Tuning a nanobody against a bacterial transcriptional repressor

A cysteine in a loop just beyond a helix is the most distinctive residue at this site on the target, a transcriptional repressor from the Terrabacteria group. The binder is a nanobody with three variable loops, CDR1 to CDR3. All structures and effects described here are computed, and none has been confirmed by experiment.

Target sequence: MRNSIQRNLVYDIIQVSCDHPTADMVYLRAKQTMPKISLGTVYRNLNELVELGKILRINVPGDSDRFDKMLVKHSHFFCEKCKSILDINEINLNDVVNEIEINNNIKILSNQISLYGICSKCQEKK

Starting nanobody: EVQLVESGGGLVQAGGSLRLSCAASGFTVSEGIMTWYRQAPGKEREWVAAILRDGETGYADSVKGRFTISRDNSKNTVYLQMNSLKPEDTAVYYCNVLISVNPRPALSYWGQGTQVTVSS

Computed backbone of the complex, before any changes:
């Protein structure tokens, strides 16, 4: 597992990236450090890092998958204009969840929030 | 603002040594992927060495065993120790960082370069 500086480079690119890059973005950044790295190597290492639980894959409906360095539970905001993804800090949903459990007589074991809208950068373009 | 300033270049005889410094500001050197490149006259820019955030290093084949990249976090500086210098090492040496400075995406930032000239 520790046999390749190429995998460690791919991992580090994810760790230095705050913009949830696609595999192609990771590839372009990796070439700046190791110009001979192939796209296939980048894809393989990204998949391996996801399988090892070191990074997260974000499935974006209708678009390329993104990769996230944060392993702790958090929500994602998707900008409809520029397609950027922002991490939203943990939101306290206890009261909402409790209300749903009572009203429907169910026990909620987990939840996930996805938010869609217009980011601050795209709002400034108005 | 991310800035990189190279220093330590100069004229040296073949077989000699130089240590290049890349002083960083606007970020901590351990937060980015730091790379040395060089460009000889009439040539494309050539990758030389890299140091990853965890300290792991990589080198171009032409410099392995002669050059050492290192980092001093207390001085926020990356170094390139160049030993057994050859005339073909003559180039402008550039420091580079790949880093994301919130809210910007990960970008590559370059210094202005420092000239290394190796006489035969």
């Amino acid at each position: 597992m520790r046999n390749s500086i190429q995998r460690n480079l791919v991992y580090d690119i994810i760790q230095v990236s705050c913009d949830h890059p696609t595999a192609d973005m990771v590839y372009l950044r990796a070439k700046q450090t190791m110009p001979k790295i192939s796209l296939g190597t980048v894809y393989r290492n990204l998949n391996e890092l996801v399988e090892l639980g070191k990074i997260l894959r974000i499935n974006v409906p209708g678009d390329s998958d993104r990769f996230d360095k944060m392993l702790v539970k958090h929500s994602h905001f998707f900008c409809e204009k520029c397609k950027s993804i922002l991490d939203i800090n943990e939101i306290n949903l206890n009261d909402v969840v409790n209300e749903i459990e009572i009203n429907n007589n169910i026990k909620i074991l987990s939840n996930q929030i996805s938010l869609y809208g217009i980011c601050s950068k795209c709002q400034e373009k108005k | 603002e991310v800035q990189l300033v190279e220093s330590g270049g100069g004229l040296v005889q073949a077989g000699g040594s130089l240590r290049l410094s890349c002083a960083a500001s606007g970020f901590t050197v351990s937060e980015g992927i730091m790379t040395w490149y060089r460009q000889a006259p009439g040539k494309e820019r050539e990758w030389v060495a890299a140091i990853l955030r965890d300290g792991e290093t990589g080198y171009a084949d032409s410099v392995k065993g002669r050059f050492t990249i290192s980092r001093d976090n207390s001085k926020n500086t990356v170094y390139l120790q160049m030993n057994s210098l050859k005339p073909e090492d003559t180039a402008v040496y550039y420091c580079n960082v790949l880093i994301s400075v919130n809210p910007r995406p990960a970008l590559s930032y370059w210094g202005q370069g420092t000239q290394v000239t190796v006489s035969s």

Numbering runs sequentially along each chain and follows no antibody scheme. Each variant is built on, and compared with, the best design so far, called the template. Mutations are always in the nanobody.

1. Arg104Gly, in CDR3, gives a better predicted binder and becomes the template. The starting nanobody has no reliable placement, whereas Gly104 forms a backbone-to-backbone hydrogen bond with the target's Cys18. Removing the side chain probably lets the two main chains approach.

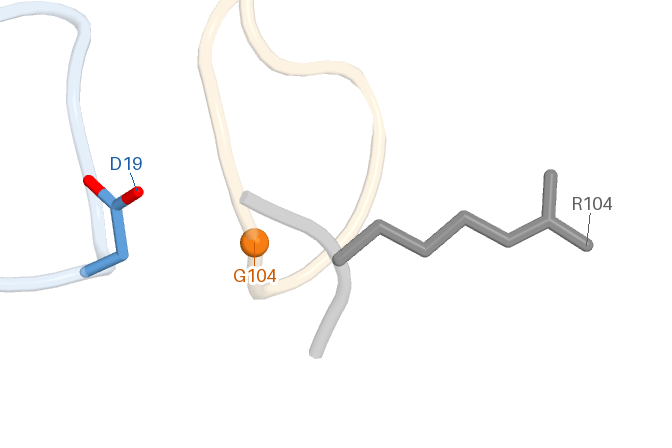
Arg104Gly beside the target's Asp19, with the old side chain gray, the new one orange and target residues blue. The close-ups each come from a single predicted structure, whose polar contacts are dashed; a bond that most other predictions lack is treated as absent in the text.

2. With Gly104Thr, the nanobody is a poorer predicted binder. The bond to the target's Cys18 gives way to an uncertain pose. Threonine's branched side chain may crowd the approach or disfavor a backbone shape that glycine adopts easily.

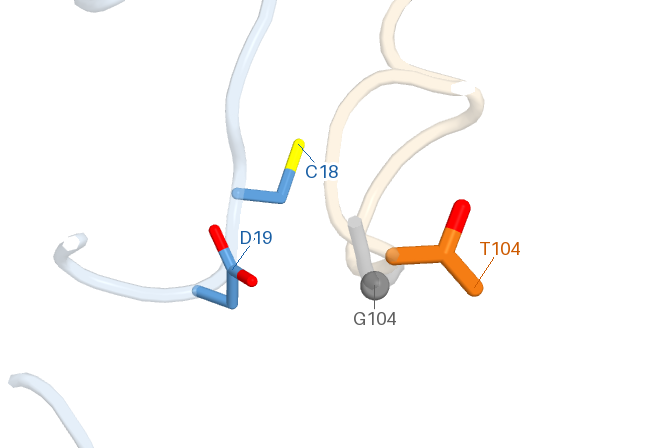
Gly104Thr laid onto the earlier design's pose, with the target's Cys18 and Asp19.

3. Ala106Pro, also in CDR3, makes a far better predicted binder and is kept. Alanine only grazes the target's Val16, Ser17 and Arg29, while proline packs against all three. Nearby, the binder's Ser100, Asn102 and Pro105 settle against the target's Val16, Cys18 and Asp19 respectively, though Leu98 and Ser108 lose contacts. Proline's ring plausibly both fills the space and steadies the loop.

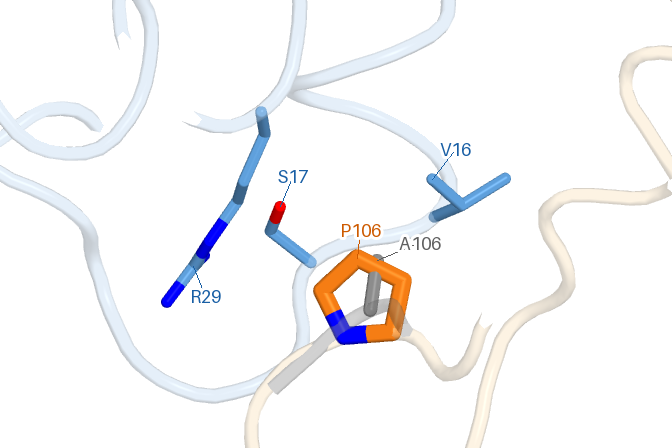
Ala106Pro with the target's Val16, Ser17 and Arg29.

4. Pairing Gly58Gln in CDR2 with Gly104Lys yields a far poorer predicted binder. No dependable pose remains, so neither Gly58's faint contact with the target's Ile5 nor Gly104's bond to Cys18 can be counted on. The effects cannot be separated, but lysine follows the pattern of arginine and threonine at 104.

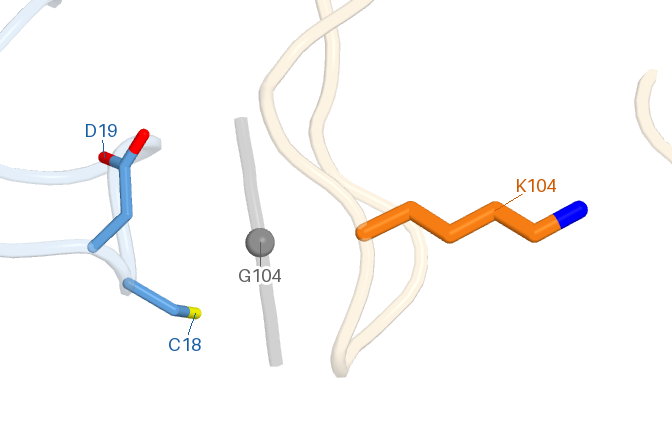
Gly104Lys with the target's Cys18 and Asp19.

5. Glu31Arg, in CDR1, leaves an about equally good predicted binder, and the template stays. Either side chain just brushes the target's Val16, which may explain why reversing the charge matters so little.

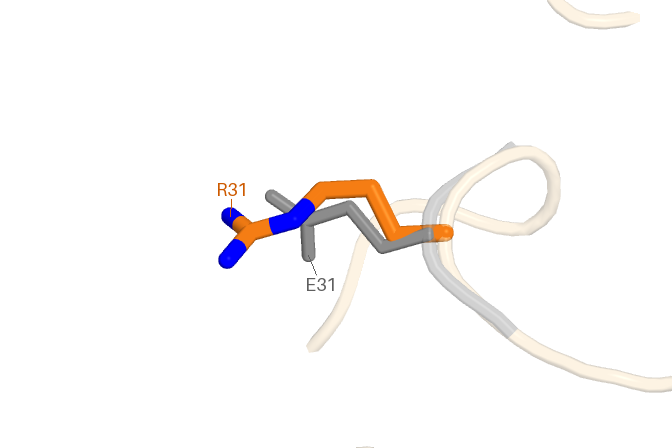
Glu31Arg, with no target residue near enough to draw.

6. The CDR2 variant Asp54Thr is neither a better nor a poorer predicted binder, and it is set aside. A marginal contact with the target's Asn8 becomes an equally marginal one with Asp12, suggesting a position at the rim of the interface.

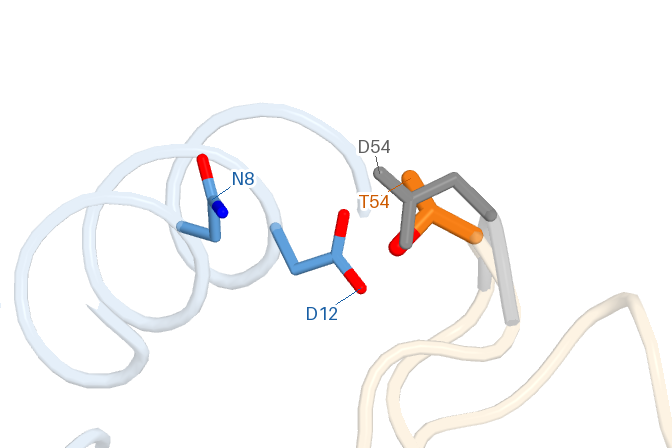
Asp54Thr with the target's Asn8 and Asp12.

7. A far poorer predicted binder results from Pro106Glu. Glutamate makes no lasting contact where proline packed against the target's Val16, Ser17 and Arg29, despite that arginine's opposite charge. The binder's Leu107 reaches Arg29 and Ser100 trades packing on Val16 for a backbone hydrogen bond, but Gly104 and Asn102 release Cys18. The loop seems to depend on proline for its shape.

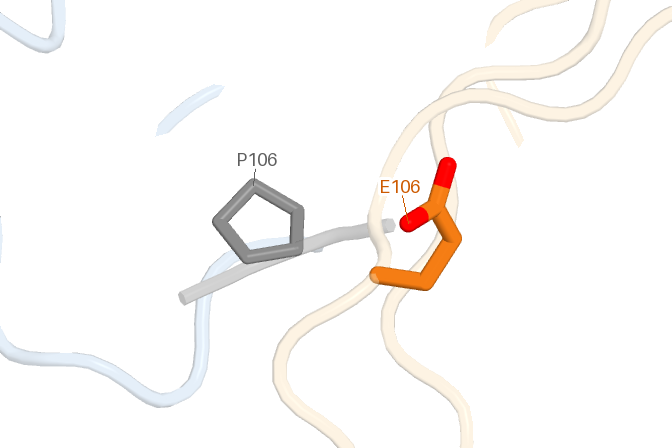
Pro106Glu, with the old binder laid onto the new pose and no target residue near enough to draw.

8. Ala50Val in CDR2, together with Pro106Leu, produces a far poorer predicted binder. Val50 gains packing against the target's Ile5 and Thr33, which alanine lacked, and Leu106 keeps Val16 and Arg29 while losing Ser17. As with glutamate at 106, Gly104 and Asn102 let go of Cys18. That points toward the missing proline, although valine's share is unknown.

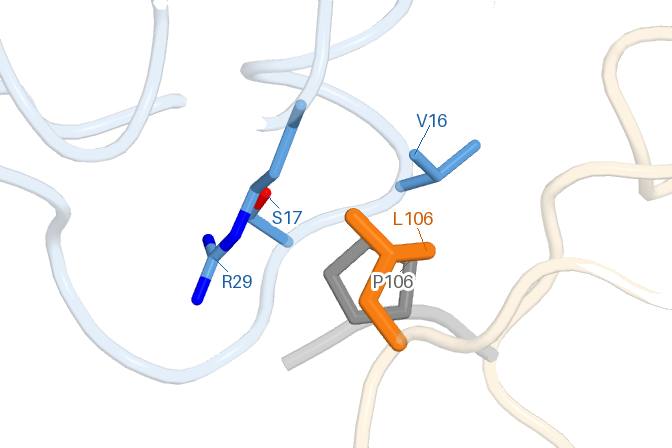
Pro106Leu with the target's Val16, Ser17 and Arg29.

9. Pro106Trp is a far poorer predicted binder. Proline's packing against the target's Val16, Ser17 and Arg29 is replaced by no trustworthy pose at all. Small, acidic and bulky residues have now fallen short here, which suggests that the compact, rigid ring is what counts.

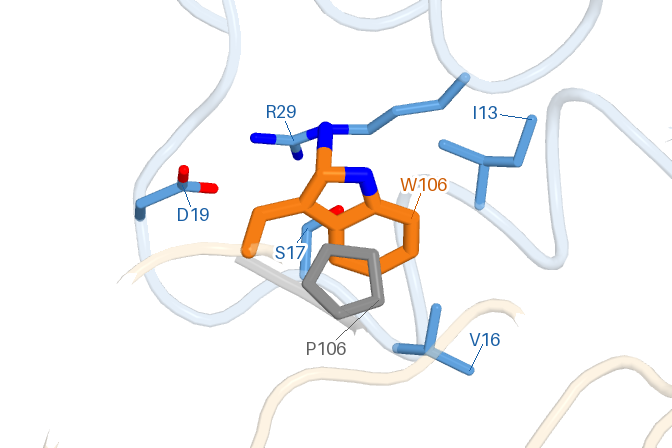
Pro106Trp with the target's Ile13, Val16, Ser17, Asp19 and Arg29.

10. In CDR2, Leu52Arg makes a poorer predicted binder. Leucine packs against the target's Ile5, Asn8 and Leu9, whereas arginine lies against Tyr11 and forms a salt bridge with Asp12. The pose shifts, and the binder's framework residues Tyr37 and Trp47 lose their hydrogen bonds to the backbone of the target's Gln32 and Thr33. The new contacts apparently do not repay the loss of the original fit.

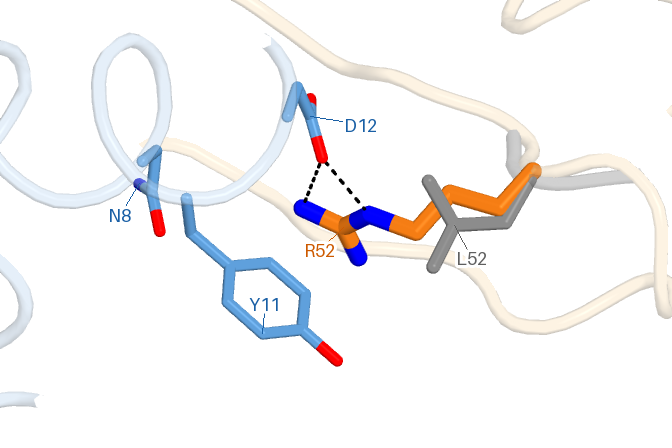
Leu52Arg, with the old binder laid onto the new pose, beside the target's Asn8, Tyr11 and Asp12.

11. Combining Ser100Thr and Pro105Val in CDR3 gives a far poorer predicted binder. Thr100 keeps serine's hydrogen bond to the backbone of the target's Val16 but loses the packing there, and Val105 rests on Asp19 as proline did. The binder's Asn102 loses its packing against Cys18. These modest changes do not explain so large a drop, and neither mutation can be singled out.

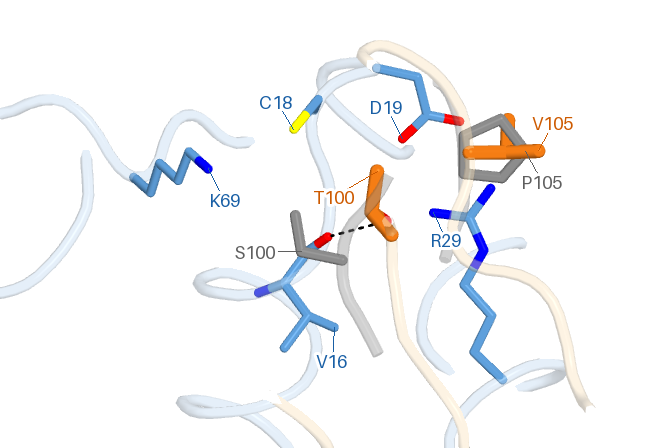
Ser100Thr and Pro105Val with the target's Val16, Cys18, Asp19, Arg29 and Lys69.

12. Ile33Leu in CDR1 plus Pro103Arg in CDR3 gives a better predicted binder, and both enter the template. Position 33 still packs against the target's Asp12 but exchanges Thr33 for Ile13. Position 103 only skims Cys18, before and after. The binder's Ala50 and Leu98 gain packing against the target's Thr33 and Arg29 respectively, while Asn102 loosens from Cys18. Leucine may fit the helix more closely, but the gain belongs to the pair.

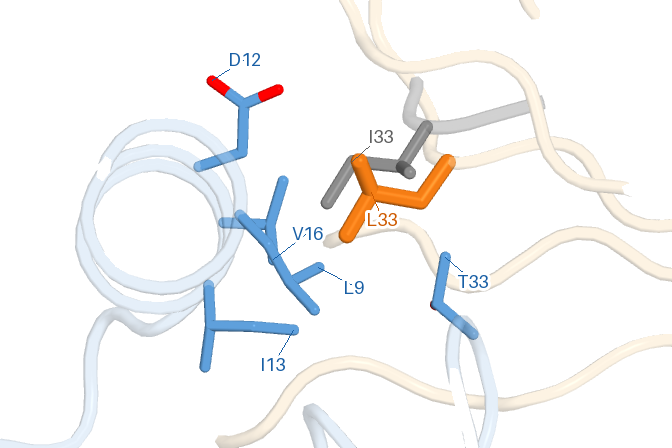
Ile33Leu with the target's Leu9, Asp12, Ile13, Val16 and Thr33.

13. Leu52Phe turns the template into a poorer predicted binder. Phenylalanine adds the target's Ile5 and Asp12 to leucine's contacts with Asn8 and Leu9. However, the binder's Leu33 comes away from Asp12 and Ile13, and Tyr37 takes over Trp47's hydrogen bond to the backbone of the target's Thr33. Like arginine, the larger residue seems to unsettle the surrounding interface.

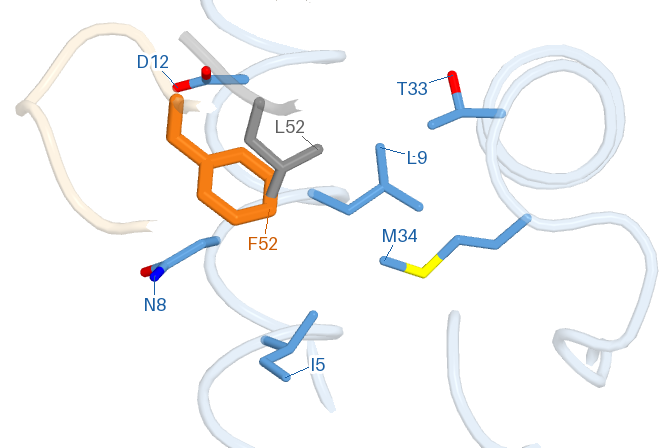
Leu52Phe with the target's Ile5, Asn8, Leu9, Asp12, Thr33 and Met34.

14. With Leu33Ser comes a far poorer predicted binder. Serine hydrogen-bonds to the target's Asp12 but gives up leucine's packing against Asp12 and Ile13. The binder's Arg53 also loses its salt bridge with Asp12, and Trp47 and Ala50 stop packing against the target's Thr33. Nonpolar bulk here appears to support several contacts beyond its own.

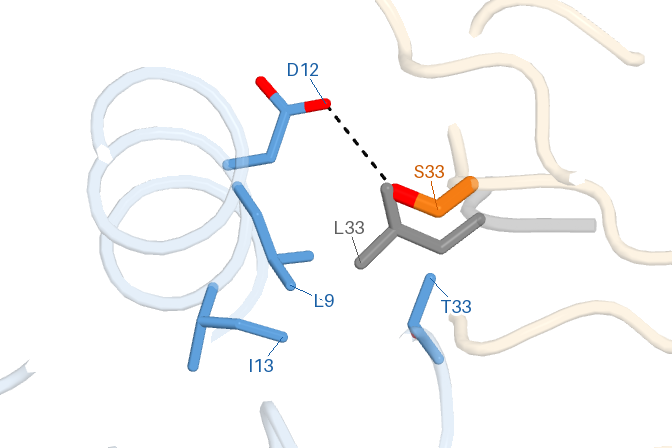
Leu33Ser with the target's Leu9, Asp12, Ile13 and Thr33.

15. Glu31Arg with Asn102Gly in CDR3 is a poorer predicted binder. Both positions remain in only faint contact, with the target's Val16 and Cys18 respectively, so the contacts offer no explanation. Since Glu31Arg alone was neutral on an earlier template, the glycine is the likelier cause, perhaps by loosening the loop.

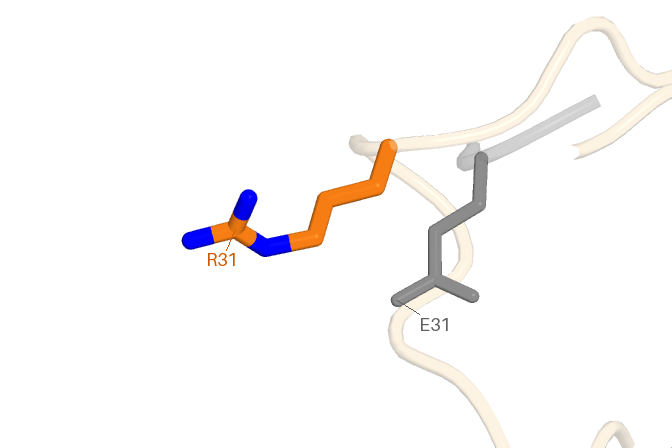
Glu31Arg, shown with no target residue in drawing range.

16. Joining Glu31Arg to Leu107Lys in CDR3 leaves a comparable predicted binder, so the template stands. Position 31 again only brushes the target's Val16, and neither leucine nor lysine at 107 holds a consistent contact. Both positions seem peripheral.

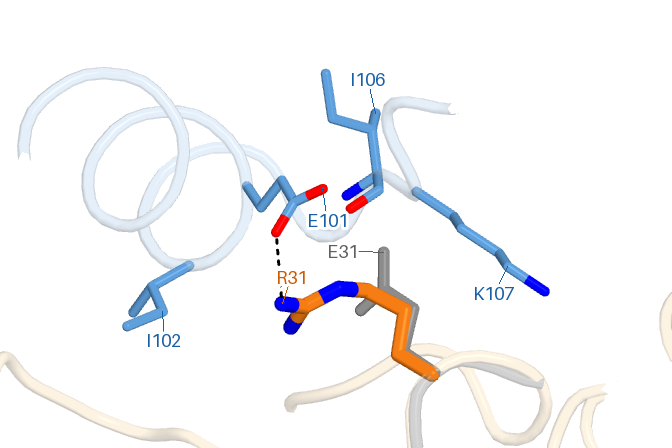
Glu31Arg, with the old binder laid onto the new pose, beside the target's Glu101, Ile102, Ile106 and Lys107.

The best design overall is variant 12, carrying Ile33Leu, Pro103Arg, Arg104Gly and Ala106Pro. It is a far better predicted binder than the start, and its modelled interface is moderately confident.

Final nanobody: EVQLVESGGGLVQAGGSLRLSCAASGFTVSEGLMTWYRQAPGKEREWVAAILRDGETGYADSVKGRFTISRDNSKNTVYLQMNSLKPEDTAVYYCNVLISVNRGPPLSYWGQGTQVTVSS

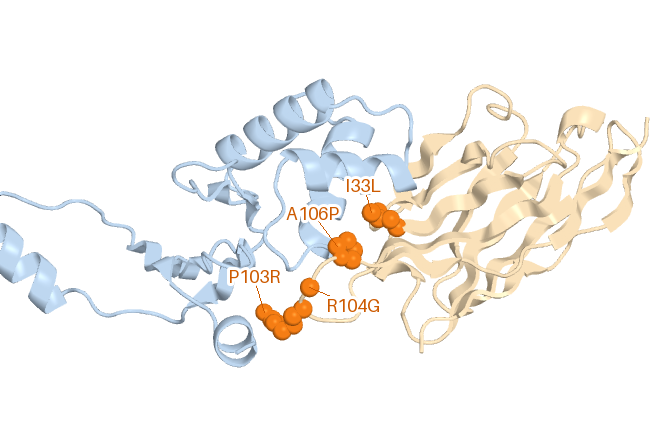
The final complex, with the target pale blue, the binder pale orange and the side chains that differ from the start as orange spheres.

Against this target, the predictions favor a CDR3 shaped to follow the loop around Cys18. That means glycine at 104 for the backbone hydrogen bond and proline at 106 against the target's Val16, Ser17 and Arg29, with Pro105 resting on Asp19 between them. Along the adjoining helix they favor medium-sized aliphatic side chains: Leu33 against the target's Asp12 and Ile13, and Leu52 against Asn8 and Leu9.

Several supporting contacts were never tested by mutation. The binder's Arg53 and Asp61 form salt bridges with the target's Asp12 and Lys36, Glu56 hydrogen-bonds to Asn8, and Tyr37 and Trp47 hold the backbone of Gln32 and Thr33.

The predictions argue against a side chain at 104, replacing Pro106, enlarging Leu52 or putting a small polar residue at 33, and they suggest caution at 100, 102 and 105. Positions 31, 54 and 107 tolerate the changes tried. A new contact is not enough when it comes at the expense of those around it.